Scientist: The target is thioredoxin from Pandoraea: MNNVTAIQNHKHFEACLSEFSTLQVAYFYTPWSKSCQLFAQEFVNVTNKFADSVQFLKIDIERCEDTARAHRICCTPTFVFYVQNQKVAEFSEPNGEALTELIELHKSG

The starting antibody Fv, numbered sequentially along each chain, is: VH: QVQLQQSGPELVKPGVSVKISCKASGYDFTVYYMYWVKQRPGQGLEWIGWIYPGSGRTKYNEKFKGKATLTADTSSSTASMQLSSLTSEDSAVYFCARSEAGRFDYWGQGTSVTVSS VL: DIVLTQSPASLAVSLGQRATISCRASESVTRLGLNALNWYQQKPGQPPKLLIYRASNLASGIPARFSGSGSRTDFTLTINPVEADDVATYYCQQSLQTSRTFGSGTKLEIK

Here is the predicted structure of the unmutated complex.
């Protein structure tokens, strides 16, 4: 899906945030974590549900340590919501229902 | 049309186990949480646990750990709950319910379990 | 677990009048602007049916005479006008936690 961008570094992350004004969801994950591995398909299902309305940024915290540090990420998965380059929500639960519900609430319409 | 079809009523003796099935149709079984809910006669609703069939992940209400076991068979789109070591406290109607974004939008018809001595 | 207390436990309302049902949570079910509180109708021998989600949003196919309001710990379901088909038990349910708890229920009758 074209609505998921794999973040390469902190500068890339900042560029993505400044480029779009619609809802963006930053997904901080650890590829080797069991909880993130078990959640992977559920995350894909959520991104597909919002393919035409929400931009997702996927951040491997081991590859993008500076971005994870800037957000003080202490556990994975963690989701941070941005509207117009402003953080509006954060939660750290591998829960596609909660993710979907918060997306429904914050989606511009 | 989304449908959740549950297995028929059970009349059982104390100490045995029973397995209740919930067959889903009309939607992608693997992408929605399935909850199980207990309702004793004339009483309210109590969640038992949930399963995410796409991954097999489960979570149980602490009250039902050791009592209930949730499984899902994606090839038949069937969620199942096994209740073990039945007592009169387990006599109830049991529902499966599809959860979407925190709400239960579709429910099975309910399965009555009666435990009698 | 979050305890949901409904009041009254039962009420009788004349046809065409307003019914008001209250649900109080033991702690806030509002998080990040989200009112994680839903309402269901259950008739005897039937499963519950979703009426209202996120406190005030009408579920698909539900008539506009059902409405919901509230936030944090105090929520209200209103039926106006009450019709004969509304005889049922009504439950609130919180979705803040995956440990979905339900209110004690309110039985509505026509007098």
């Amino acid at each position: 899906m074209n609505n998921v961008t794999a973040i390469q570094n902190h500068k890339h992350f900042e560029a993505c945030l400044s480029e779009f004004s619609t809802l963006q969801v930053a997904y901080f994950y650890t590829p080797w974590s069991k909880s993130c591995q078990l959640f992977a398909q559920e995350f894909v299902n959520v991104t597909n549900k919002f393919a035409d309305s929400v931009q997702f940024l996927k951040i491997d915290i081991e590859r993008c340590e500076d971005t994870a540090r800037a957000h003080r990420i202490c556990c994975t998965p963690t989701f941070v919501f941005y509207v117009q380059n402003q953080k509006v929500a954060e939660f750290s639960e591998p829960n596609g229902e909660a993710l979907t519900e918060l997306i429904e609430l914050h989606k511009s319409g | 049309q989304v449908q959740l079809q549950q297995s028929g009523p059970e009349l059982v003796k104390p100490g045995v186990s029973v397995k209740i099935s919930c067959k889903a149709s009309g939607y992608d079984f693997t992408v929605y949480y399935m909850y199980w809910v207990k309702q004793r006669p004339g009483q309210g609703l109590e969640w038992i646990g949930w399963i995410y069939p796409g991954s097999g992940r489960t979570k149980y209400n602490e009250k039902f750990k050791g009592k209930a076991t949730l499984t899902a068979d994606t090839s038949s789109s069937t969620a199942s709950m096994q209740l073990s070591s039945l007592t009169s406290e387990d006599s109830a109607v049991y529902f499966c319910a599809r959860s979407e974004a925190g709400r239960f939008d579709y429910w099975g018809q309910g399965t009555s379990v009666t435990v009698s001595s | 677990d979050i305890v949901l207390t409904q009041s009254p436990a039962s009420l009788a309302v004349s046809l065409g009048q307003r019914a008001t049902i209250s649900c109080r949570a033991s702690e806030s079910v509002t998080r990040l602007g989200l009112n994680a509180l839903n309402w269901y109708q259950q008739k005897p021998g039937q499963p519950p049916k979703l009426l209202i989600y996120r406190a005030s949003n009408l579920a698909s196919g539900i008539p506009a005479r059902f409405s919901g309001s509230g936030s944090r710990t105090d929520f209200t379901l209103t039926i106006n006008p009450v019709e004969a088909d509304d005889v049922a038990t009504y439950y609130c349910q919180q979705s803040l936690q995956t440990s979905r708890t339900f209110g004690s229920g309110t039985k509505l009758e026509i007098k």

Colleague: Every structure and binding outcome here comes from computation, with nothing measured.

Scientist: What do H:V31I and H:G102P do together? On the heavy chain, H:Val31 rests against target Asn45, and H:Gly102 grazes target Glu97 and Glu101.

Colleague: The predicted effect is negative, with no reliable docking, so the starting design stays the incumbent. Proline may restrict the CDR-H3 backbone, though the larger isoleucine could also contribute.

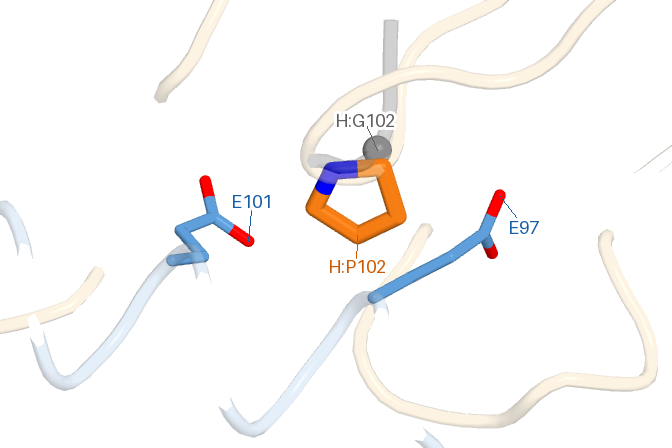
H:G102P near target Glu97 and Glu101, with the old side chain gray, the new one orange and target residues blue. These views use one predicted model apiece and draw its polar contacts as dashes; a bond that most other predictions lack is treated as absent in the text.

Scientist: How about H:S55R with H:E100R? H:Ser55 has no consistent contact, while H:Glu100 forms a salt bridge with target Lys49.

Colleague: This variant is predicted to bind much worse, and its placement is uncertain. Reversing the charge removes the bridge and probably makes Lys49 a repulsive neighbor.

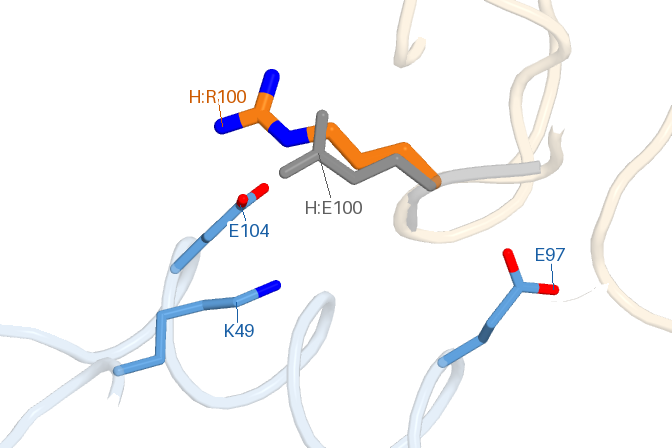
H:E100R laid onto the earlier design's pose, with target Lys49, Glu97 and Glu104.

Scientist: Take H:Y33K, H:A101S and, on the light chain, L:G33Y. H:Tyr33 hydrogen-bonds to target Glu42 and lies against it and Glu97. H:Ala101 contacts target Glu101, and L:Gly33 brushes target Leu105.

Colleague: The combination is predicted to be severely damaging, leaving no dependable binding mode. Lysine complements glutamate in charge, but may be a poor replacement for a broad aromatic ring. The other substitutions could matter too.

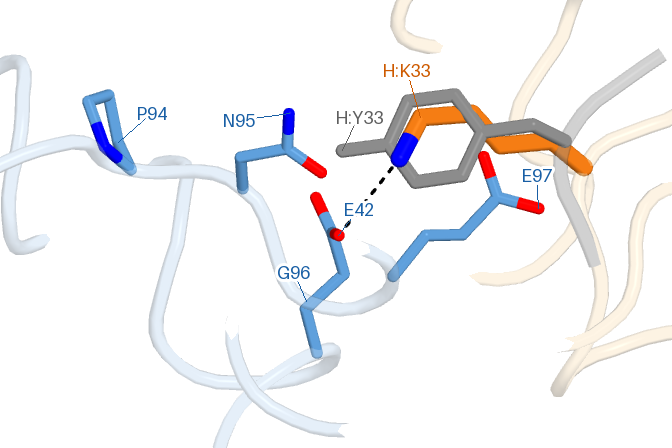
H:Y33K with target Glu42, Asn95 and Glu97.

Scientist: And H:A101N with L:L34Y? H:Ala101 and L:Leu34 both sit against target Glu101, and the leucine also reaches Leu102.

Colleague: The predicted effect is strongly negative, and the complex is poorly defined. Both replacements are larger and more polar, so they may not fit against this helix.

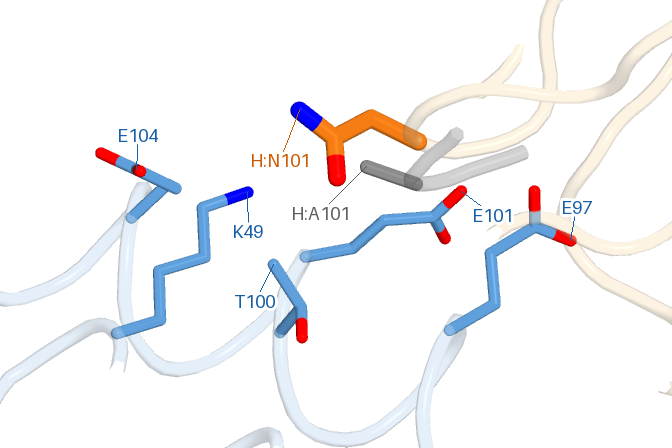
H:A101N with target Glu97, Thr100, Glu101 and Glu104.

Scientist: What about L:L32T and L:R54A? L:Leu32 touches target Leu102, while L:Arg54 leans on target Glu101 and pairs with Glu104.

Colleague: Predicted binding is far worse, without a trustworthy arrangement. Alanine cannot keep the salt bridge and threonine offers less hydrophobic surface, so either loss might be responsible.

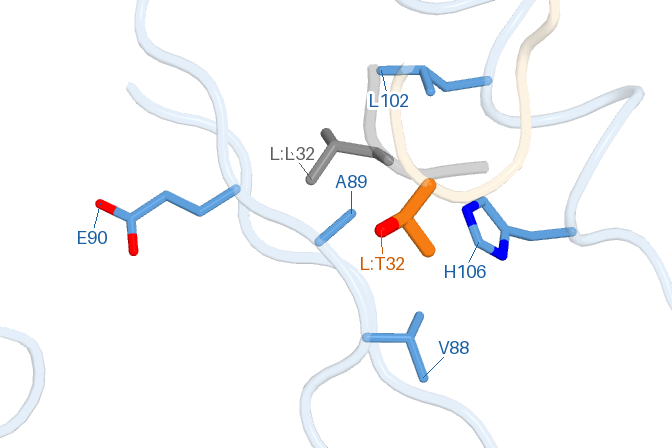
L:L32T laid onto the earlier design's pose, with target Ala89, Glu90 and Leu102.

Scientist: Suppose we combine H:A101G, at the alanine against target Glu101, with L:G33L, at the glycine skimming target Leu105.

Colleague: That is predicted to be highly damaging, and no clear docking emerges. Removing the methyl group may cost packing and loosen CDR-H3, while leucine may crowd a turn in CDR-L1.

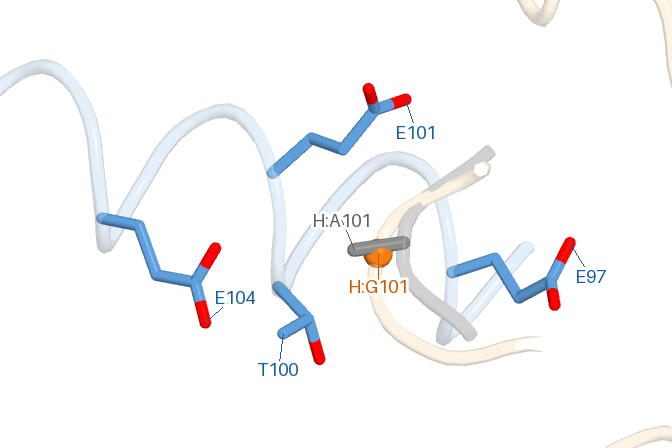
H:A101G with target Glu97, Thr100, Glu101 and Glu104.

Scientist: How do H:R103T and L:L32V fare? H:Arg103 has a salt bridge to target Glu104, and L:Leu32 meets target Leu102.

Colleague: They have a large negative predicted effect, with the contacts unresolved. Threonine lacks arginine's charge and reach, and valine may be too short for its site. The starting design is still the incumbent.

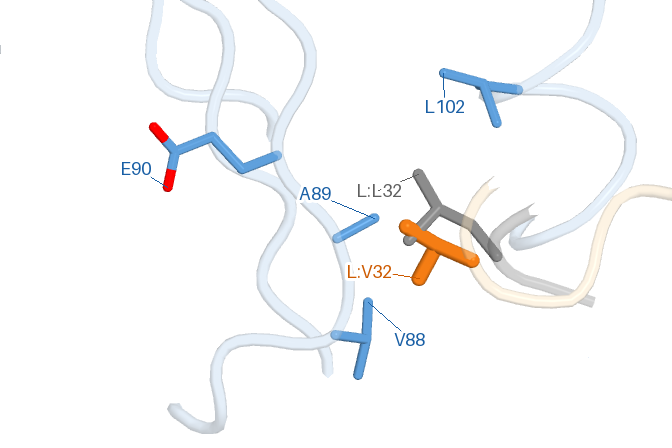
L:L32V with target Val88, Ala89, Glu90 and Leu102.

Scientist: Consider H:E100W, L:L32F and L:R100H. H:Glu100 pairs with target Lys49, L:Leu32 touches target Leu102, and L:Arg100 pairs with target Glu97.

Colleague: This variant is predicted to bind better and becomes the incumbent. H:Trp100 lies across target Lys49, Phe50, Thr100 and Glu104. L:Phe32 rests on the target strand at Ala89 and Glu90, while L:His100 only grazes Glu97. H:Val31 gains packing and a backbone hydrogen bond with Lys49, and H:Ala101 reaches Thr100. The added aromatic surface plausibly outweighs the lost salt bridges, though no single substitution can take the credit.

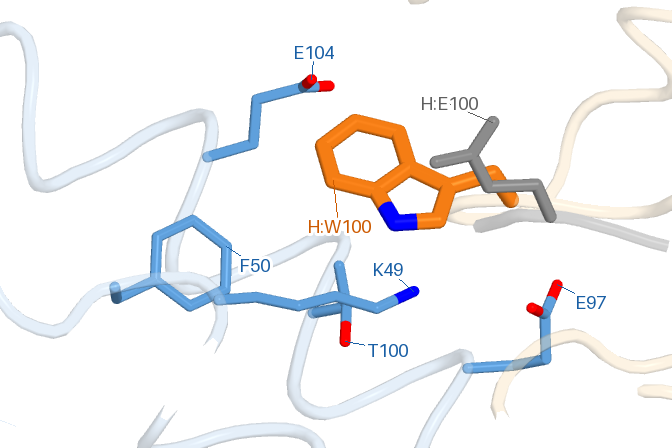
H:E100W with target Lys49, Phe50, Thr100 and Glu104.

Scientist: From there, what of H:W100S, L:L34N and L:H100K? The tryptophan covers that patch around target Phe50, L:Leu34 contacts target Glu101, Leu102 and Leu105, and the histidine hardly meets target Glu97.

Colleague: The predicted effect is sharply negative, and the binder has no settled position. Serine and asparagine probably give up too much nonpolar packing. Lysine's part is unclear.

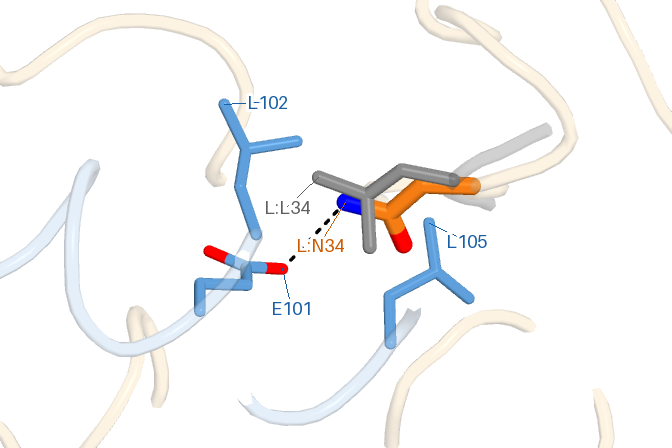
L:L34N with target Glu101, Leu102 and Leu105.

Scientist: What happens with H:S99A and L:H100R? H:Ser99 hydrogen-bonds to target Glu97, which L:His100 only brushes.

Colleague: The pair is predicted to be advantageous, giving a new incumbent. H:Ala99 nestles against Glu97, and L:Arg100 restores the salt bridge, perhaps making the serine hydroxyl dispensable. H:Tyr33 gains contact with target Asn95 and L:Arg31 with target Phe91, although H:Trp100 loses its packing against Glu104.

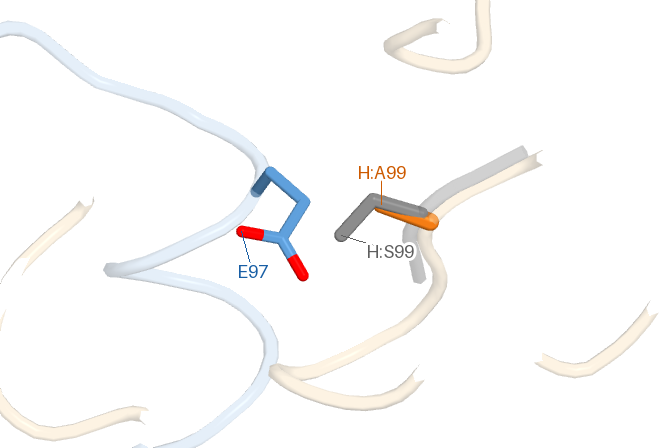
H:S99A with target Glu97.

Scientist: How about H:G102S and H:R103K? In this incumbent, the H:Gly102 backbone hydrogen-bonds to target Glu97, and H:Arg103 bridges to target Glu104.

Colleague: Though conservative, they are predicted to be very damaging, with no credible docking. The loop may need glycine's backbone freedom, as the proline variant also suggests. Lysine keeps the charge but may miss arginine's hydrogen-bonding geometry.

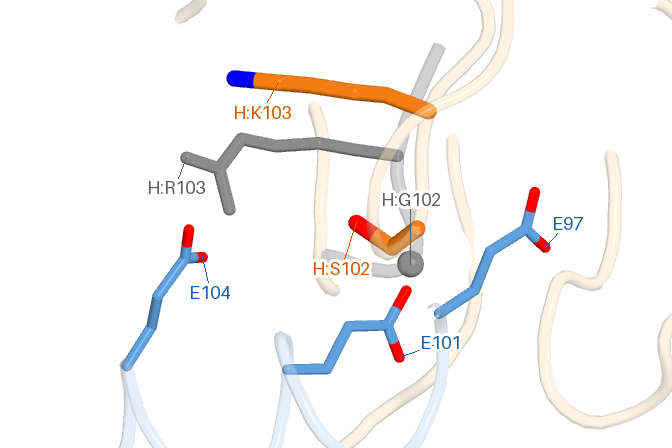
H:G102S and H:R103K with target Glu97, Glu101 and Glu104.

Scientist: And H:A99L with L:F32Y? H:Ala99 abuts target Glu97. L:Phe32 lies on target Ala89 and Glu90, and its backbone hydrogen-bonds to target His106.

Colleague: The variant is predicted to bind far worse, and its orientation is doubtful. Leucine may overfill the space beside Glu97, or the tyrosine hydroxyl may be awkward to bury.

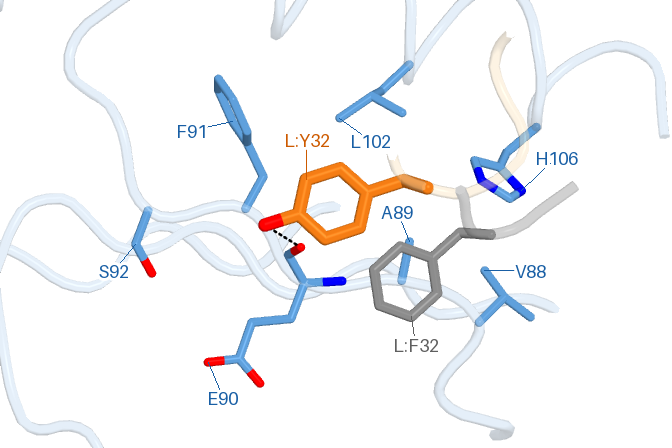
L:F32Y with target Ala89, Glu90, Leu102 and His106.

Scientist: What do H:Y32D and L:R100H give? H:Tyr32 rests against target Lys49, and L:Arg100 has its salt bridge to target Glu97.

Colleague: The predicted effect is positive, and this becomes the incumbent. H:Asp32 forms a salt bridge with Lys49. L:His100 now packs against Glu97 and hydrogen-bonds to it, and H:Tyr35 adds another hydrogen bond there. H:Trp100 regains packing on target Glu104 but loses its hydrogen bond to it and its Lys49 contact, while H:Arg57 loses a hydrogen bond to the target Pro94 backbone. Giving Lys49 an acidic partner again may be the benefit, since swaps at L:100 accompany gains in both directions.

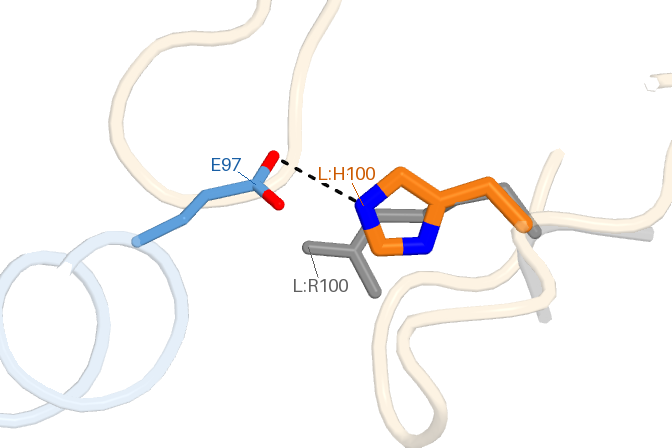
L:R100H with target Glu97.

Scientist: Take H:R57W, H:A99I and L:L34Y. H:Arg57 pairs with target Glu42, H:Ala99 meets target Glu97, and L:Leu34 touches target Glu101, Leu102 and Leu105.

Colleague: Together they are predicted to be heavily damaging, and the interface cannot be placed reliably. A salt bridge is sacrificed, and extra bulk may crowd both other sites.

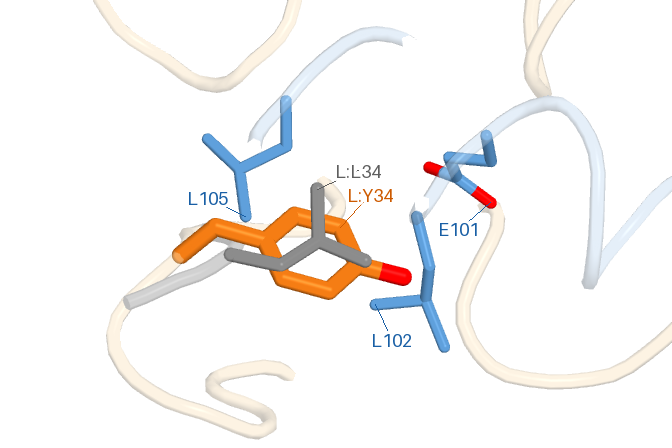
L:L34Y with target Glu101, Leu102 and Leu105.

Scientist: What about H:R57Y and H:A99F, replacing the same partners of target Glu42 and Glu97?

Colleague: Predicted binding is again much worse, with no convincing complex. Tyrosine cannot supply arginine's charge, and phenylalanine continues the pattern of poor results with large residues at H:99, though always alongside other changes.

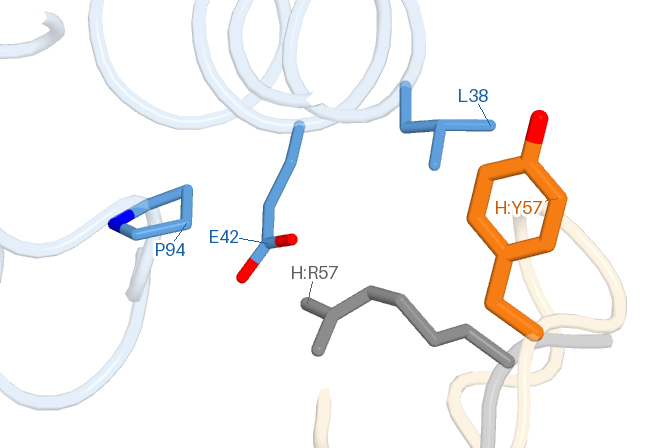
H:R57Y with target Leu38, Glu42 and Pro94.

Scientist: And L:Y53H with L:S95F? The framework residue L:Tyr53 grazes target Glu104, and L:Ser95 hydrogen-bonds to target Glu101.

Colleague: The predicted effect is strongly negative, leaving the docking uncertain. Phenylalanine removes a hydroxyl and puts a large nonpolar ring beside a carboxylate, which seems the likelier cause.

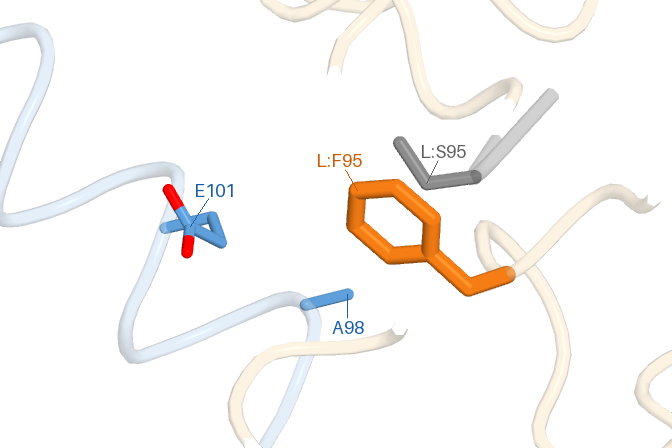
L:S95F with target Ala98 and Glu101.

Scientist: Which design comes out best overall?

Colleague: The incumbent carrying H:Y32D, H:S99A, H:E100W, L:L32F and L:R100H. It has a confidently modelled interface and is predicted to bind far better than the start: VH: QVQLQQSGPELVKPGVSVKISCKASGYDFTVDYMYWVKQRPGQGLEWIGWIYPGSGRTKYNEKFKGKATLTADTSSSTASMQLSSLTSEDSAVYFCARAWAGRFDYWGQGTSVTVSS VL: DIVLTQSPASLAVSLGQRATISCRASESVTRFGLNALNWYQQKPGQPPKLLIYRASNLASGIPARFSGSGSRTDFTLTINPVEADDVATYYCQQSLQTSHTFGSGTKLEIK

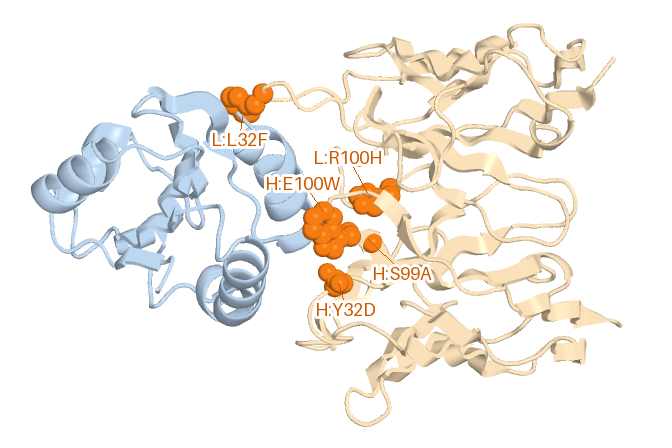
The whole final complex, with the target pale blue, the binder pale orange and side chains that differ from the start as orange spheres.

Scientist: So what does this target want from a binder?

Colleague: The predictions favor complementary partners for its charged residues: H:Arg57 for Glu42, H:Asp32 for Lys49, and H:Arg103 and L:Arg54 for Glu104. Target Glu97 suits hydrogen bonds from H:Tyr35, the H:Gly102 backbone and L:His100, where arginine also serves. Target Glu101 takes one from L:Ser95.

They also favor broad packing: H:Tyr33 and H:Tyr52 around target Glu42, H:Trp100 over Thr100 and Glu104, L:Phe32 on Ala89 and Glu90, and L:Leu34 against Leu102 and Leu105. Between these, small residues fare best, with alanine at H:99 and H:101 and glycine at H:102 and L:33.

They disfavor enlarging those small residues, shrinking the hydrophobic anchors, replacing the arginines facing Glu42 and Glu104, or adding positive charge near Lys49. Since every variant combines substitutions, each individual preference remains an inference.